# Reading a nanobody interface with a MaoC family dehydratase

Target, a MaoC family dehydratase: MKPSRYVEGLPAYYFEDLEIGMFGEYDRHIGQPEVASFAELSGDYNPLHFSKEFATTTVFGEPIVHGMLTASLISTVIGSHMPGPGCIYVRQELRFKAPVKAGDYVTARATVEALDPEKKRVTFNTTCMVGDIVVVEGKAVIQVPSRLPLAAE

Starting nanobody: QVQLQESGGGLVQPGGSLRLSCAASGFTFSGYYISWVRQAPGEGREWVSYINRNGSSTYYADSVKGRFTIARDNVKNTLYLLMDSLKSDDTAVYYCARSEGVVFGKGDPHGLDVWGQGTQVTVSS

Co-folded model of the target and the binder:
Amino acid sequence: MKPSRYVEGLPAYYFEDLEIGMFGEYDRHIGQPEVASFAELSGDYNPLHFSKEFATTTVFGEPIVHGMLTASLISTVIGSHMPGPGCIYVRQELRFKAPVKAGDYVTARATVEALDPEKKRVTFNTTCMVGDIVVVEGKAVIQVPSRLPLAAE
Amino acid sequence: QVQLQESGGGLVQPGGSLRLSCAASGFTFSGYYISWVRQAPGEGREWVSYINRNGSSTYYADSVKGRFTIARDNVKNTLYLLMDSLKSDDTAVYYCARSEGVVFGKGDPHGLDVWGQGTQVTVSS
Repeated sequence: MKPSRYVEGLPAYYFEDLEIGMFGEYDRHIGQPEVASFAELSGDYNPLHFSKEFATTTVFGEPIVHGMLTASLISTVIGSHMPGPGCIYVRQELRFKAPVKAGDYVTARATVEALDPEKKRVTFNTTCMVGDIVVVEGKAVIQVPSRLPLAAE
Repeated sequence: QVQLQESGGGLVQPGGSLRLSCAASGFTFSGYYISWVRQAPGEGREWVSYINRNGSSTYYADSVKGRFTIARDNVKNTLYLLMDSLKSDDTAVYYCARSEGVVFGKGDPHGLDVWGQGTQVTVSS
């Protein structure tokens, strides 16, 4: 189960080296600087993410982290850990299950759920967690490089 | 000089307990996942447990769940494995190892870039 290769110092896996149940995992702290940076990058300055006054009027009662910032850590797992460089995102489904607040550590995990050898596509079960609480769940479909050339002659 | 060093191994009777330690030096310990990996004679390496950067998320192999506890002290740069209710099947060399993230599946653990020398745990009936 070691990486098939390294690309620019990152581990990378060919489709044929992936197995159902295999997973990658990555965590990081999401503090106020990260929330501010994501807002600047995305343009999403919704006061739900910044204003205590506004947030107290919502079901959350306090500012929460952008759901899309939380979910972005799934991309780190897939692109930098497993399967790593060379993969192409085909689709990502997301369901937001619980809020994340600034100061939380978020753990993203992508688990191989299904393999399509004809298309060299992998379906991952993808989650983000804070402690034992699932905050994001969903599935990713990823095109993964193959050891074998496509349309082999 | 990135280094990990295990200690606390030894001979113990079944049902006994041991505490393993892993001292880190030469790097920012709190910036990494740390794992315990064991290897029994004639076997591949088994990922026993891992802990994320701040200790908020842990993993245990089914064979040790409920008996082993991983903990980290980011002030002392030390990883611990408390092993209770030891069985002969727990006999192995135990390694600590670091990573920036975890990739887990069947077979040998990988993605672990710095390893300790290992400490022998022997559970003898």

The site centres on a target strand running from Met22 to Asp27. Nearby lie the target's N-terminus, Tyr13, Glu19, His81, Met82, Tyr105 and Arg109. The binder's CDR1 and CDR2 face the strand's acidic residues, while CDR3 pairs with its backbone.

Numbering is sequential along each chain, with no antibody scheme, and all mutations are in the binder. Every structure and outcome here is computed, and none comes from an experiment. Each mutant is built from and compared with the working design, the best so far.

## Tyr50Gln and Arg53Phe

Problem: In which direction do Tyr50Gln and Arg53Phe shift predicted affinity?

Solution: Sharply downward. Binder Tyr50 hydrogen-bonds to target Glu25 and Arg109, and binder Arg53 forms a salt bridge with target Asp27. The mutant has no reliable pose, but glutamine's shorter reach and phenylalanine's lack of charge could each be costly.

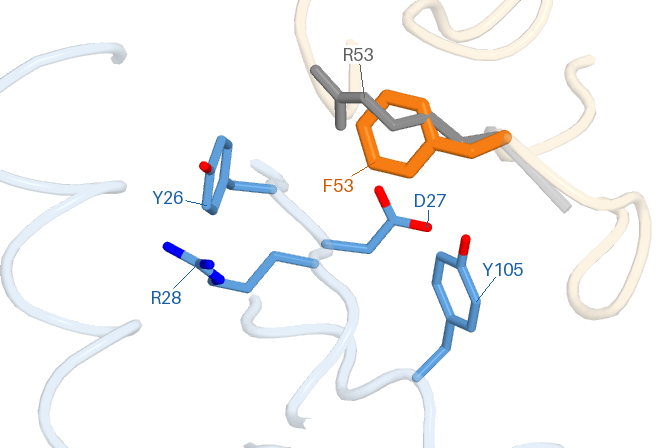
Arg53Phe laid onto the earlier pose near target Tyr26, Asp27, Arg28 and Tyr105, with the old side chain gray, the new one orange and target residues blue. Each close-up shows one of several predicted models, with close polar atoms joined by dashes; the text follows the consensus of the predictions, so the two can differ.

## Tyr33Ser and Phe104Trp

Problem: What happens to affinity when Tyr33Ser and Phe104Trp are introduced?

Solution: Predicted affinity falls steeply. Binder Tyr33 lies along target Glu25, Tyr26 and Asp27, while binder Phe104 rests against target Phe23. Serine may be too small or tryptophan too bulky, but the mutant's placement is too uncertain to tell.

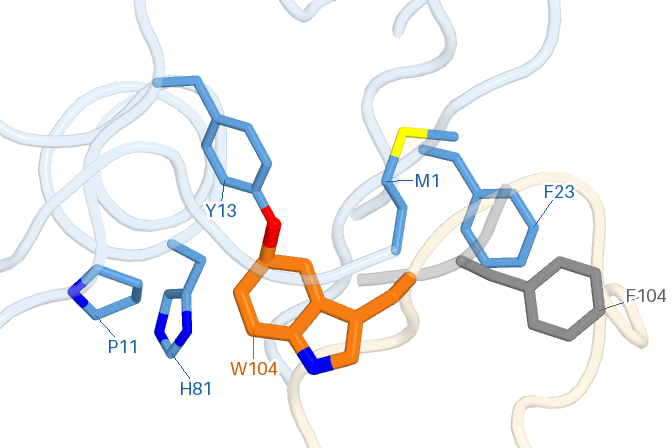
Phe104Trp near target Tyr13, Phe23 and His81.

## Val102Asn

Problem: How would you describe the impact of Val102Asn on binding?

Solution: Negative, the prediction says. Binder Val102 shares a backbone hydrogen bond with target Glu25. Asparagine could offer the same bond, yet no dependable pose emerges. Beta-branched valine may better support the extended shape that strand pairing needs.

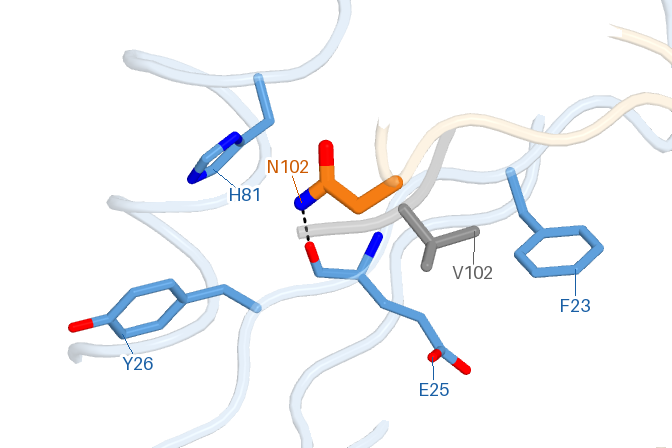
Val102Asn near target Phe23, Glu25, Tyr26 and His81.

## Val102Ile, Phe104Leu and Asp108Ile

Problem: Do Val102Ile, Phe104Leu and Asp108Ile hurt binding?

Solution: No, they are predicted to help, and this becomes the working design. Binder Ile102 keeps the backbone bond to target Glu25, and binder Leu104 keeps both the backbone bond and the packing with target Phe23. Position 108 still only grazes target Met1. These unchanged contacts neither explain the gain nor single out a mutation.

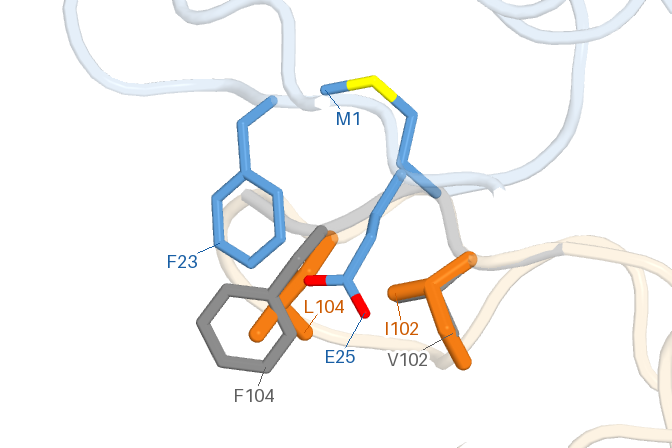
Phe104Leu and Val102Ile near target Met1, Phe23 and Glu25.

## Leu104Asp

Problem: Would the Leu104Asp mutant bind better or worse than the working design?

Solution: Worse, as modelled. Leucine's packing and backbone bond with target Phe23 vanish, and aspartate sits near the similarly charged target Glu19. The pose shifts: binder Gly101 gains a backbone bond to target Glu25, while binder Tyr50 loses its hydrogen bond there. Repulsion and lost hydrophobic contact probably both contribute.

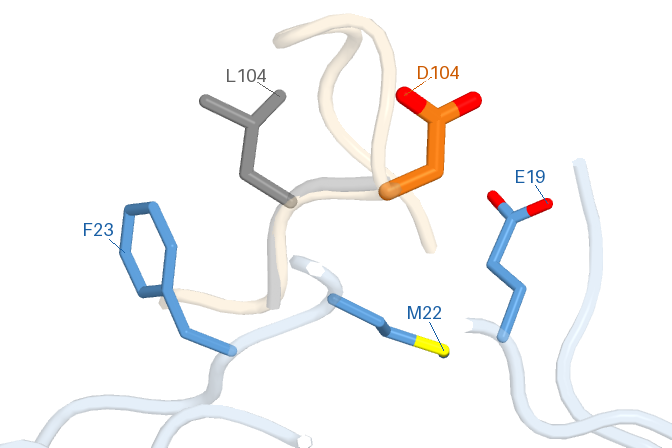
Leu104Asp near target Glu19, Met22 and Phe23.

## Ser56Ala, Ile108Ala and His110Gly

Problem: Which way do Ser56Ala, Ile108Ala and His110Gly shift affinity?

Solution: Neither way; predicted affinity is about the same, so the working design stays. Binder position 56 loses only marginal contacts. Removing binder His110 costs its packing and its hydrogen bond to target Tyr13, but Ala108 and Gly110 form backbone bonds with target Met1, which may compensate.

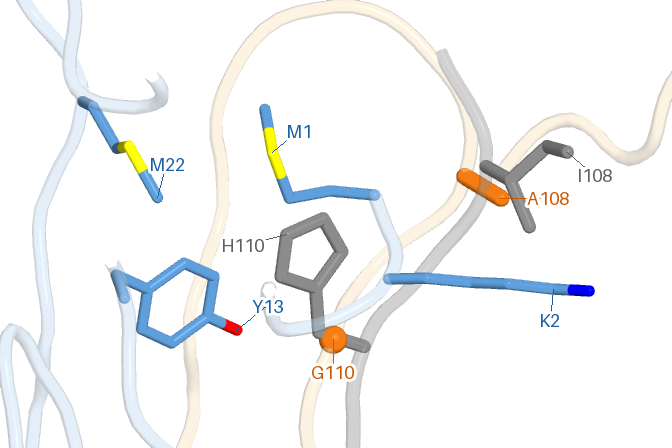
His110Gly and Ile108Ala near target Met1, Lys2, Tyr13 and Met22.

## Gly101Ala

Problem: What happens to affinity when Gly101Ala is introduced?

Solution: Predicted affinity rises, and the mutation is carried forward. Glycine only skims target Glu25 and His81, whereas alanine settles against His81. The added methyl group probably fills a small gap and may also steady the loop.

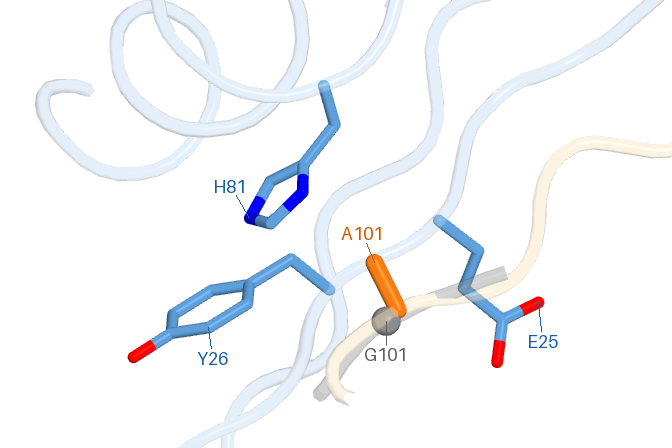
Gly101Ala near target Glu25, Tyr26 and His81.

## Ile108Lys

Problem: How would you describe the impact of Ile108Lys on binding?

Solution: Negligible, as computed, so Ile108 stays. Both side chains lie against target Met1. Lysine's hydrocarbon stem can plausibly stand in for isoleucine, which suggests a tolerant position.

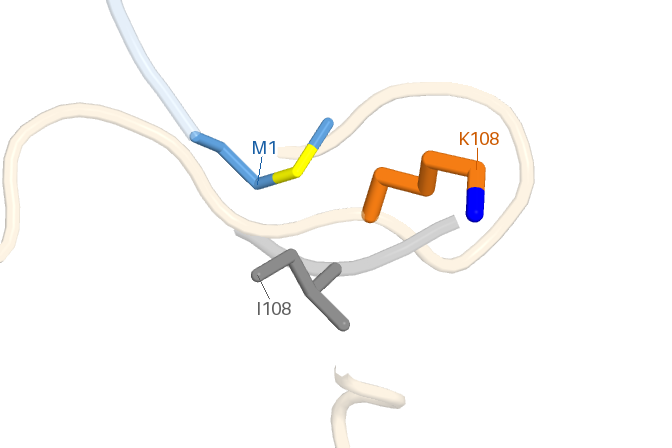
Ile108Lys beside target Met1.

## Asn52Tyr, Ile102Leu and His110Val

Problem: Do Asn52Tyr, Ile102Leu and His110Val hurt binding?

Solution: Yes, predicted binding suffers badly. In the working design, Asn52 hydrogen-bonds to target Asp27, Ile102 to the backbone of target Glu25, and His110 to target Tyr13. The mutant cannot be placed reliably. Tyrosine's bulk, leucine's lack of beta-branching and the missing histidine ring are all possible causes.

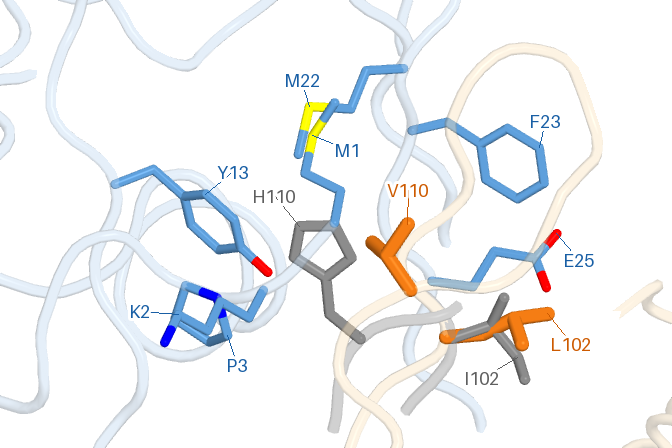
His110Val and Ile102Leu near target Met1, Tyr13, Phe23 and Glu25.

## Tyr33Ser and Lys106Gln

Problem: Would a mutant with Tyr33Ser and Lys106Gln bind better or worse than the working design?

Solution: Far worse by prediction, with no trustworthy pose. Serine removes the binder ring that covers target Glu25 to Asp27, and glutamine removes a positive charge beside target Glu19. Tyr33Ser again accompanies a large drop, though it is not isolated in either case.

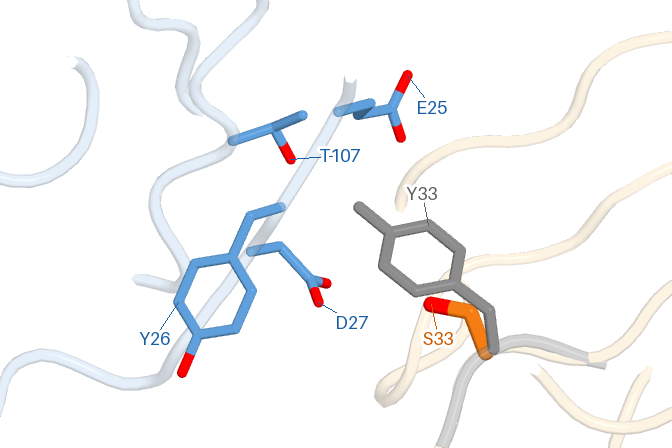
Tyr33Ser laid onto the earlier pose near target Glu25, Tyr26, Asp27 and Thr107.

## Tyr33Phe, Ile108Met and His110Lys

Problem: In which direction do Tyr33Phe, Ile108Met and His110Lys shift affinity?

Solution: Downward; affinity is expected to drop. Binder Phe33 keeps tyrosine's packing but loses the hydrogen bonds to target Glu25 and the Asp27 backbone. Binder Met108 loses steady contact with target Met1. Binder Lys110 trades a hydrogen bond with target Tyr13 for one with the target's Ala12 backbone. The missing hydroxyl is a plausible cause, but the three effects cannot be separated.

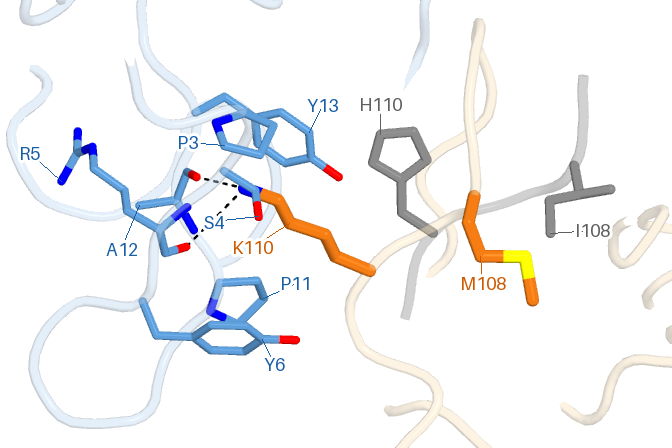
His110Lys and Ile108Met near target Pro3, Pro11, Ala12 and Tyr13.

## Leu104Ile and Ile108Glu

Problem: What happens to affinity when Leu104Ile and Ile108Glu are introduced?

Solution: Computed affinity rises, and both join the working design. Binder Ile104 preserves the backbone bond and packing with target Phe23, while binder Glu108 only brushes target Met1. Elsewhere, binder Lys106 gains a backbone bond to Met1, and binder Ile102 loses contact with Phe23. Beta-branching at 104 may suit strand pairing, but neither mutation can take sole credit.

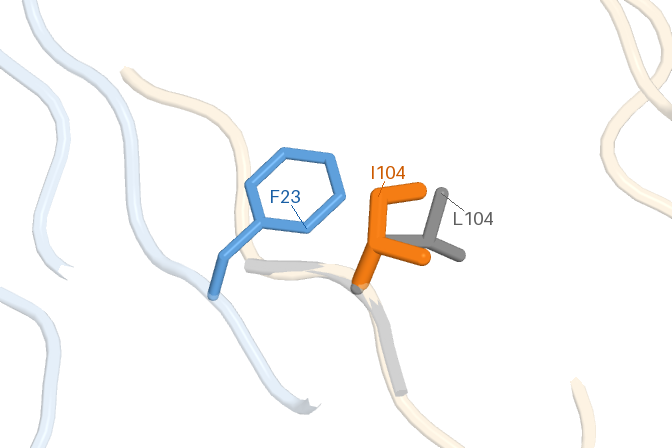
Leu104Ile beside target Phe23.

## Lys106Asp

Problem: How would you describe the impact of Lys106Asp on binding?

Solution: Strongly negative, by prediction. Binder Lys106 lies against target Glu19 and bonds through its backbone to target Met1, whereas aspartate holds no lasting contact. A short acidic side chain is probably repelled by Glu19, which could also undo the backbone bond.

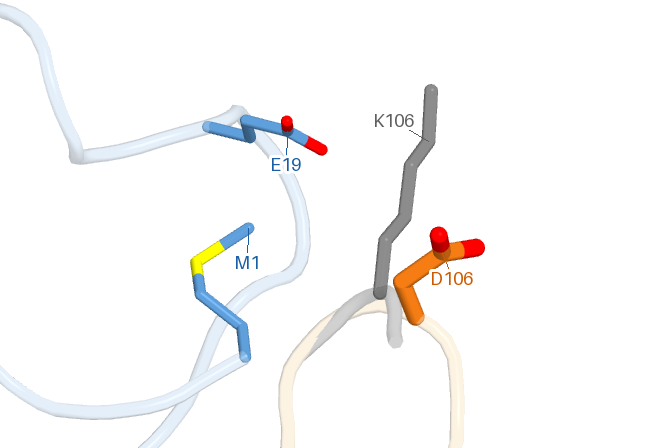
Lys106Asp near target Met1 and Glu19.

## Tyr50Phe, Arg53Lys and Gly105Ala

Problem: Do Tyr50Phe, Arg53Lys and Gly105Ala hurt binding?

Solution: Yes, modelled binding is far weaker. Binder Phe50 retains its packing but cannot hydrogen-bond to target Glu25 and Arg109. Binder Lys53 keeps the salt bridge to target Asp27 but loses contact with target Tyr105. Binder Ala105 presses on target Met1 and Met22, which glycine scarcely reaches. Lost contacts or a crowded loop could be responsible, even though each mutation looks conservative.

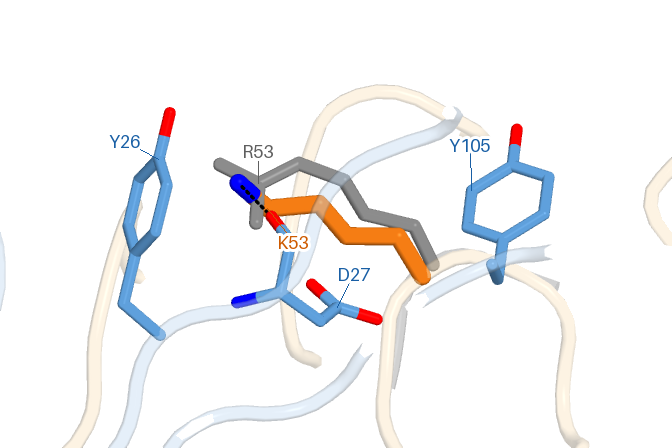
Arg53Lys near target Tyr26, Asp27 and Tyr105.

## Tyr50Asp and Arg53Gln

Problem: Would a mutant with Tyr50Asp and Arg53Gln bind better or worse than the working design?

Solution: Far worse, as computed, and its pose is unresolved. Aspartate puts a negative charge where binder Tyr50 meets target Glu25, and neutral glutamine cannot replace arginine's salt bridge to target Asp27. Both changes seem poorly matched to this acidic strand.

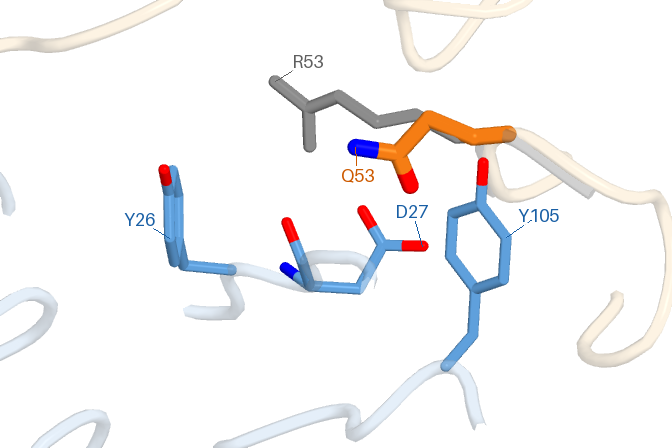
Arg53Gln laid onto the earlier pose near target Tyr26, Asp27 and Tyr105.

## Asn52Asp and Glu100Asn

Problem: Which way do Asn52Asp and Glu100Asn shift affinity?

Solution: Steeply downward, in the prediction. Binder Asn52 hydrogen-bonds to target Asp27, but Asp52 keeps no stable contact, plausibly because the acids repel. Binder position 100 goes from grazing target Tyr26 to a backbone bond with Asp27. Meanwhile, binder Arg53 loses its own backbone's bond to Asp27, and binder Tyr33 loses packing against Tyr26.

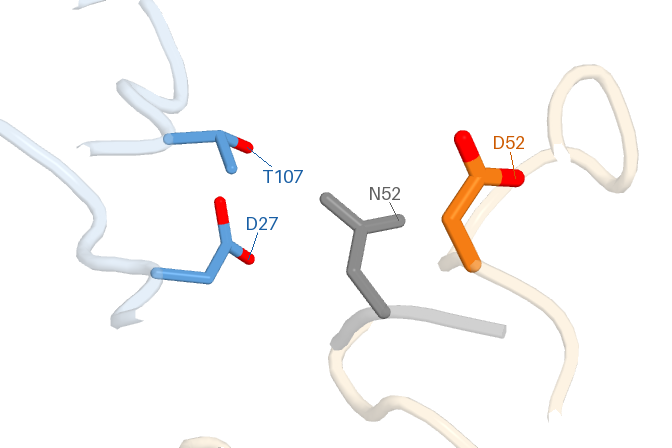
Asn52Asp near target Asp27 and Thr107.

## What this target wants from a binder

The best design overall is the Leu104Ile and Ile108Glu mutant: QVQLQESGGGLVQPGGSLRLSCAASGFTFSGYYISWVRQAPGEGREWVSYINRNGSSTYYADSVKGRFTIARDNVKNTLYLLMDSLKSDDTAVYYCARSEAIVIGKGEPHGLDVWGQGTQVTVSS

It differs from the start by Gly101Ala, Val102Ile, Phe104Ile and Asp108Glu. Its predicted binding is far better, and its interface is modelled with confidence.

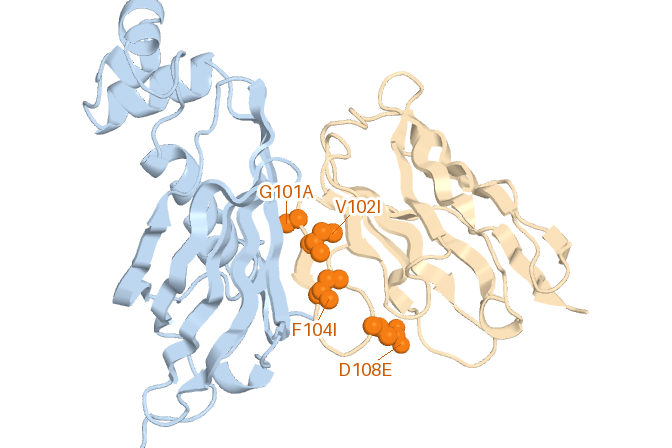
The whole final complex, with the target pale blue, the binder pale orange and side chains that differ from the start as orange spheres.

Around target Glu25 and Asp27, the predictions favor binder tyrosines at 33 and 50, offering both rings and hydroxyls, a neutral amide at 52 and arginine at 53. These preferences are inferred from combined mutations.

In CDR3, they favor alanine over glycine at 101 against target His81, a beta-branched hydrophobic residue at 102 along the strand, a hydrophobic residue at 104 against target Phe23, and lysine at 106 beside target Glu19. Binder position 108 appears permissive.

The predictions argue against aspartate at binder positions 104 and 106, and probably at 50 and 52, all near acidic target residues. They also discourage asparagine at 102 and combinations that strip the hydroxyl or ring from Tyr33 or Tyr50.